Scientist: The target is the phage head-tail adaptor from Mahella australiensis.

Target sequence: MYWVVKAMDAIDAMIAATNNLIAENPSKISIHRTEYIEDENGGRKKVEITLPPFSGRLVPSAAKPQMVRDEAGGLVRASWTLIAPPEADIRVGSDVEDTFIVNGQTFKVVGVIYRKWHDQAYAIHAEAEVML

Starting minibinder: MSEFEEEEDFLTKEEKEELIEDLIEEIRDLVEEAKSQVEENKKLIEEEAKSGGDSEEVKEVIKFKIEALKTQIRFYQVIIQAALNVIDELLEE

Here is the predicted structure of the unmutated complex.
């Protein structure tokens, strides 16, 4: 009897672990992207698109953000972290606004952190704020 | 049999040792980052509890900080375990 032992790609193992973490408490995320681009006359125009959905995990941020009141008067944490697979297309910048909706609550992406090993991403931690 | 025919998964002894060392270093970095996050969140939870007493707002803030901390620890745990599993497989070869 013999067997073939394959070397494991460590980055693939880390990506799989990220996806398993997300699957423990997933949300379907569809990024709504607003971009501002220069038109033919040197002016600015607004372009909006909705990206294909991905599975992510939305959790409260560890930072010390202020509590805010939602439309029903309930206290909610303003700052959240979206844990996403490394291939998710999530952006932040002066010319782009990414938003998404979870359970009727709209969130704005305010930061994007790639978790990397050997210059390859295995997870995205996107900072998000509740939009009231 | 030619080594070129099976090079997809072939690692030299030196390459395996280097990869293991790199994975151990990543695990150490993740452990230190996790310890720093736990220490920081513990201090923030303690400060929040002292500043507001038993108010509804303080209790909700503490609840969310605990949930955030649990998820951060879980993230570090799953990544560290993945790295450890790869090390174990490399050592069996």

Colleague: All structures and binding outcomes here are computed, not measured.

Scientist: Does E26→F + E40→Y improve the binder's fit to the target?

Colleague: Yes, predicted binding improves. In the binder's first helix, E26 lay against target W117; phenylalanine also reaches M14 and Y122, plausibly suiting this hydrophobic patch better than a charge. Y40 meets target K64 and P65, where glutamate had no steady contact. The pose shifts, and neither mutation can be credited alone. This variant becomes the parent.

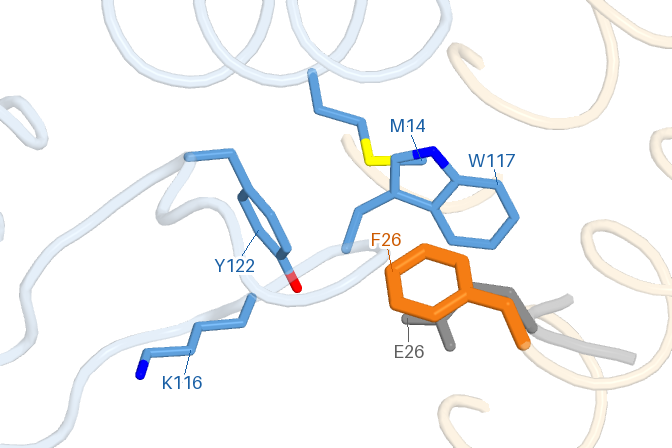
E26→F near target M14, W117 and Y122, with the old side chain gray, the new one orange and target residues blue. Only one of the repeated predictions is pictured each time, with dashes for its possible hydrogen bonds; the text goes by what most predictions agree on, which may be fewer bonds.

Scientist: Is F26→M + Y76→N a gain, a loss or neutral?

Colleague: Neutral, as predicted. Methionine keeps all three of F26's target partners, so a ring may be unnecessary. Position 76, in the second helix, only grazes target R115 either way. The parent stays.

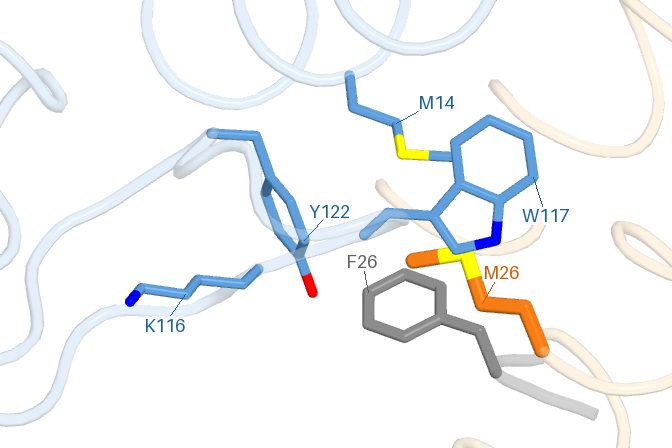
F26→M near target M14, W117 and Y122.

Scientist: Would E33→D + E93→G compromise the binder's hold?

Colleague: Unlikely; the modelled hold stays about the same. Aspartate, though shorter, preserves the salt bridge to target R115. At the binder's tail, glycine gives up contact with target V5 and just brushes W3.

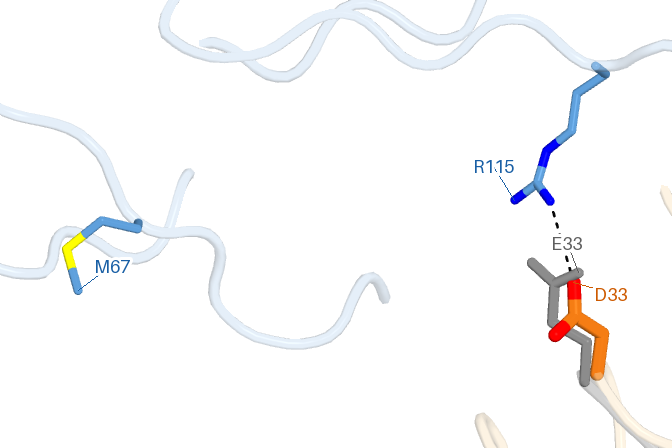
E33→D near target M67 and R115.

Scientist: Does F26→K + A82→N improve the fit?

Colleague: No, predicted binding worsens sharply. K26 hydrogen-bonds to target Y122 and the K116 backbone, but loses M14 and brings positive charge near R115. N82 keeps target A13 but also loses M14. Repulsion and poorer hydrophobic packing could both contribute.

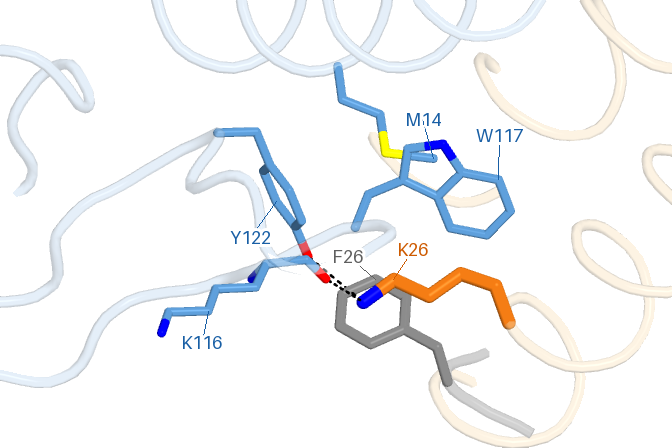
F26→K near target M14, K116, W117 and Y122.

Scientist: How would you label A68→Y + A83→K?

Colleague: A large predicted loss. Binder A68 sat against target P60, and A83 skimmed M14. Tyrosine may be too bulky there, but the variant cannot be placed reliably on the target, so contacts cannot settle the cause.

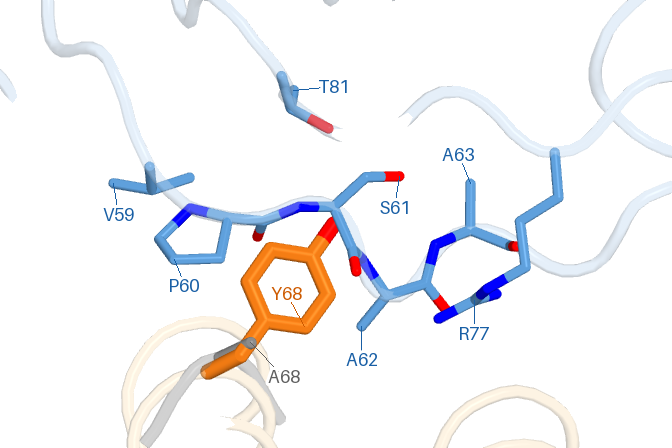
A68→Y near target P60, S61 and A62, with the variant laid onto the parent's pose.

Scientist: Would F64→W + F75→Y loosen the hold?

Colleague: Probably not; it is predicted to change little. In a shifted pose, W64 keeps target P60 and exchanges W80 for P65, M67, R77 and S79. Y75 keeps target L21 and H125 and adds I83, but leaves R115, Y122 and A123. Gains and losses may cancel.

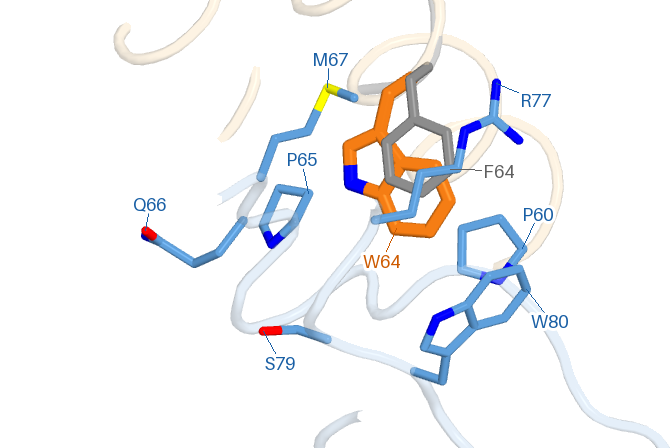
F64→W near target P60, M67, R77 and W80, with the parent laid onto the new pose.

Scientist: Does L23→F + F64→M make a better interface?

Colleague: No, computed binding is much worse. F23 adds target M14 to leucine's contact with W117, while M64 trades target P60 and W80 for M67 and R77. The binder shifts, losing contacts with target H118, K64 and the A62 backbone. Crowding at 23 is one possible cause, though the mutations are not separated.

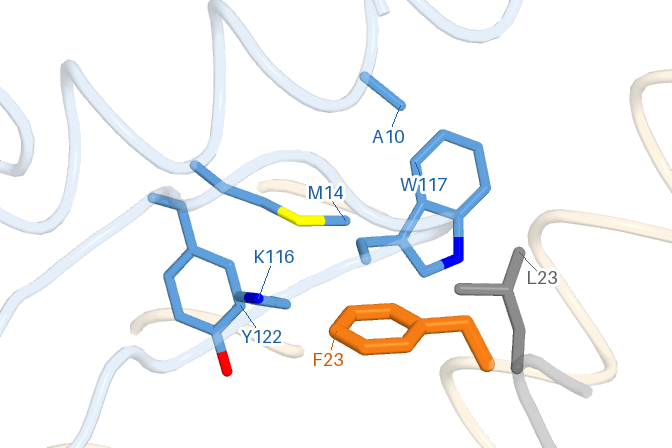
L23→F near target M14, W117 and Y122.

Scientist: Gain, loss or neutral for L23→E + E33→K?

Colleague: A heavy loss in the predictions. E23 still touches target W117 and forms a salt bridge with R115, but K33 gives up the original bridge to that arginine. The pose moves, and binder F26 loses target M14 and W117. The relocated bridge apparently cannot make up for the disturbed packing.

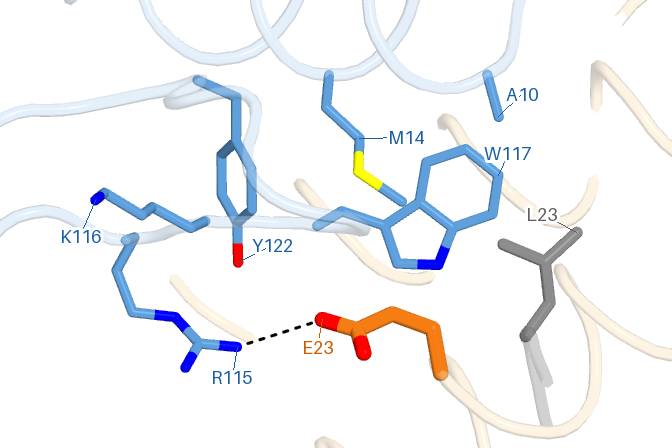
L23→E near target M14, R115 and W117.

Scientist: Would M1→N + K65→Q weaken the hold?

Colleague: Unlikely; it is predicted to tighten. Neither original residue had a steady target contact, and N1 still has none. Q65, however, rests on target A62 and hydrogen-bonds to its backbone and to R77. An amide can donate and accept hydrogen bonds without repelling arginine, making Q65 the likelier contributor, although the pose also shifts. Both mutations carry forward into the new parent.

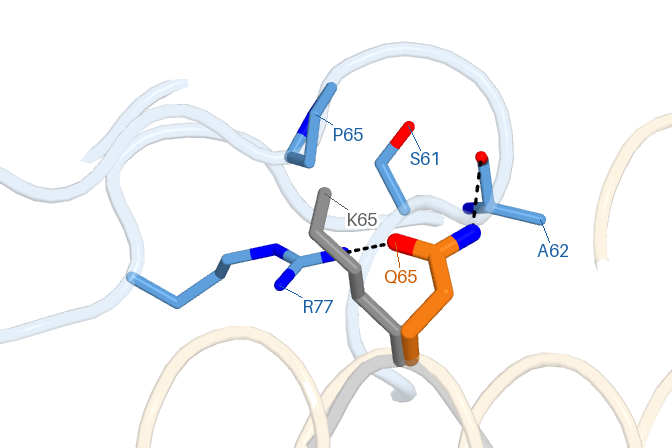
K65→Q near target A62 and R77, with the previous parent laid onto the new pose.

Scientist: Does F10→L + E57→K improve binding?

Colleague: No, predicted binding is essentially unchanged. The binder's loop residue 10 loses only a glancing contact with target Y2. K57 stays against target L75 but forfeits the salt bridge to R69, suggesting that bridge is dispensable.

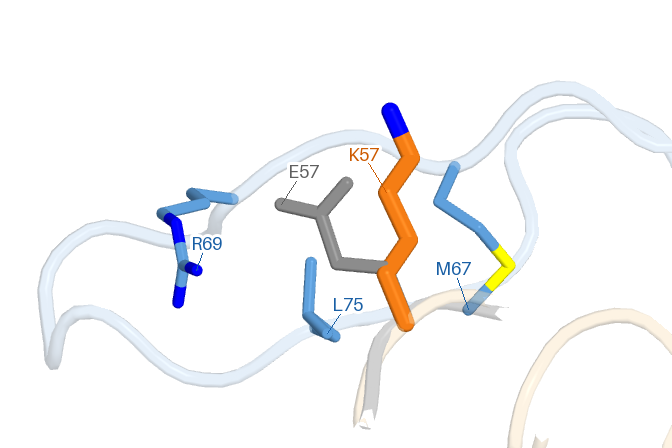
E57→K near target R69 and L75.

Scientist: Where does D22→Y + R74→K fall?

Colleague: It is modelled as neutral. Y22 adds target W117 to aspartate's contact with H118. K74 preserves arginine's charge, its salt bridge to target E24 and its packing against L21, though binder V78 loses L21.

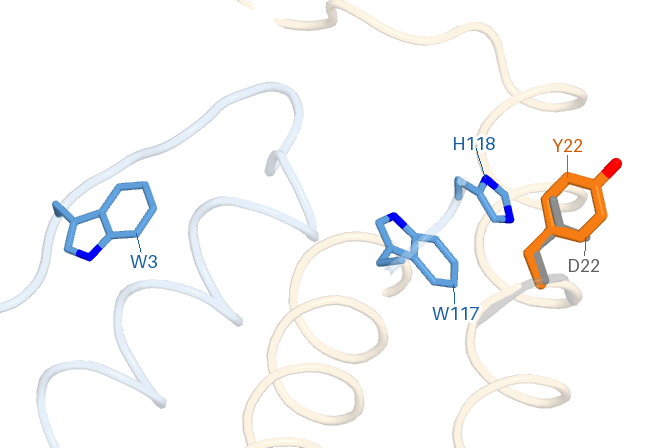
D22→Y near target W117 and H118.

Scientist: Would E67→Y + F75→D undermine the hold?

Colleague: Unlikely; the predicted hold is similar. D75 keeps target L21 and hydrogen-bonds to H125, but loses R115, Y122 and A123. Y67 keeps target P60, adds V59 and hydrogen-bonds to N25, which may compensate.

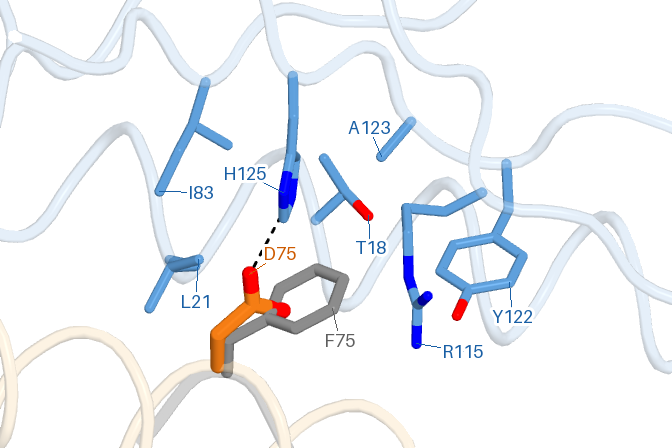
F75→D near target L21, Y122 and H125.

Scientist: Does E57→D + F75→H improve the fit?

Colleague: No, computed binding barely moves. D57 retains both target partners, R69 and L75. H75 covers less of the target than phenylalanine, but keeps L21 and hydrogen-bonds to T18 and H125. Polar bonds may substitute for some packing here.

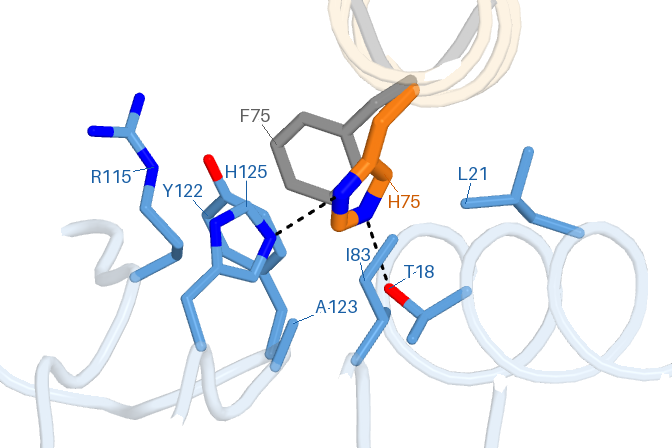
F75→H near target T18, L21 and H125.

Scientist: How do you classify D22→V + F64→T?

Colleague: Neutral, by prediction. V22 moves from target H118 to W117. T64 loses target M67 but keeps P60 and R77, its hydroxyl allowing a hydrogen bond to the arginine. Binder E60 picks up M67, perhaps offsetting the missing ring.

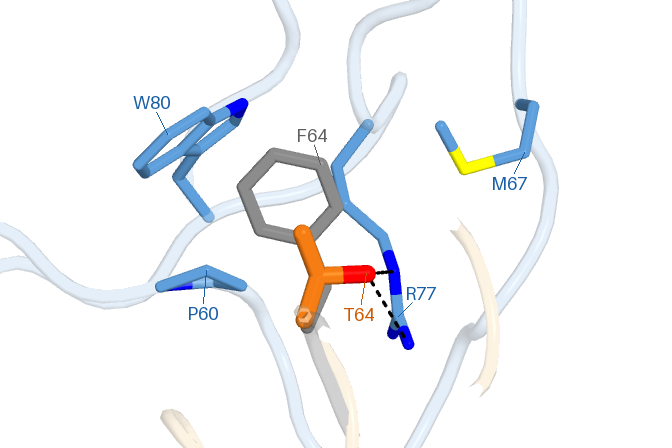
F64→T near target P60, M67 and R77.

Scientist: Would D9→L + F64→W cost the binder its grip?

Colleague: Probably not; the expected grip is comparable. L9 touches target V4, whereas aspartate hardly reached Y2. W64 keeps target P60 and R77 but loses M67, so the larger ring finds no additional partner.

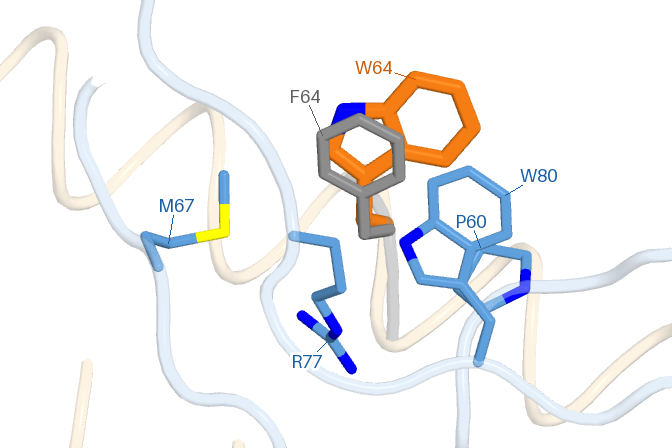
F64→W near target P60, M67 and R77.

Scientist: Does D9→R + F64→H improve the interface?

Colleague: No, predicted binding stays level. R9 makes a backbone-to-backbone hydrogen bond with target V5, which needs no particular side chain. Of phenylalanine's target partners, H64 retains only P60. The parent stays.

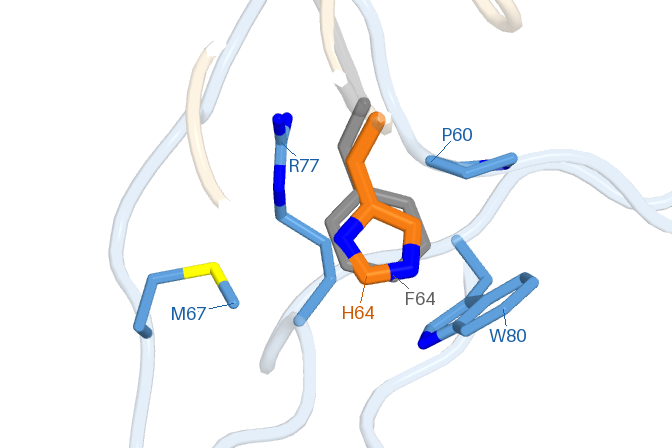
F64→H near target P60, M67 and R77.

Scientist: Which design comes out best overall?

Colleague: The one carrying M1→N + E26→F + E40→Y + K65→Q. It has a confidently modelled interface and is predicted to bind better than the start.

Final sequence: NSEFEEEEDFLTKEEKEELIEDLIEFIRDLVEEAKSQVEYNKKLIEEEAKSGGDSEEVKEVIKFQIEALKTQIRFYQVIIQAALNVIDELLEE

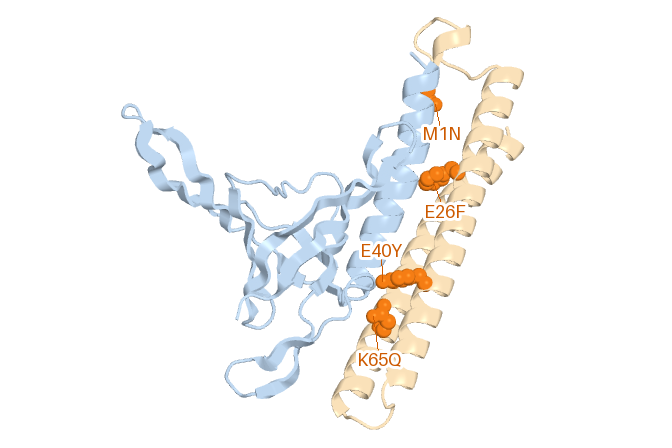
The final complex, with the target pale blue, the binder pale orange and side chains changed from the start as orange spheres.

Scientist: What does this target want from a binder?

Colleague: Because mutations came in pairs, individual preferences are inferences. On the first helix, the predictions favor phenylalanine or methionine at 26 against target M14, W117 and Y122, leucine at 23 beside W117, and an acid at 33 facing R115. Binder Y40 and Q65 supply hydrogen bonds to the target's A62–A63 loop, with Q65 also reaching R77.

On the second helix, they favor keeping small alanines at 68 and 82, and a positive charge at 74 for target E24. Binder 64 and 75 accept several aromatic or polar residues, and every tolerated replacement keeps target P60 or L21, respectively. Binder 9, 22 and 57 also look permissive.

The predictions argue against lysine at 26 or 33 near target R115, phenylalanine or glutamate at 23, and enlarging alanines 68, 82 and 83, at least in the combinations tried.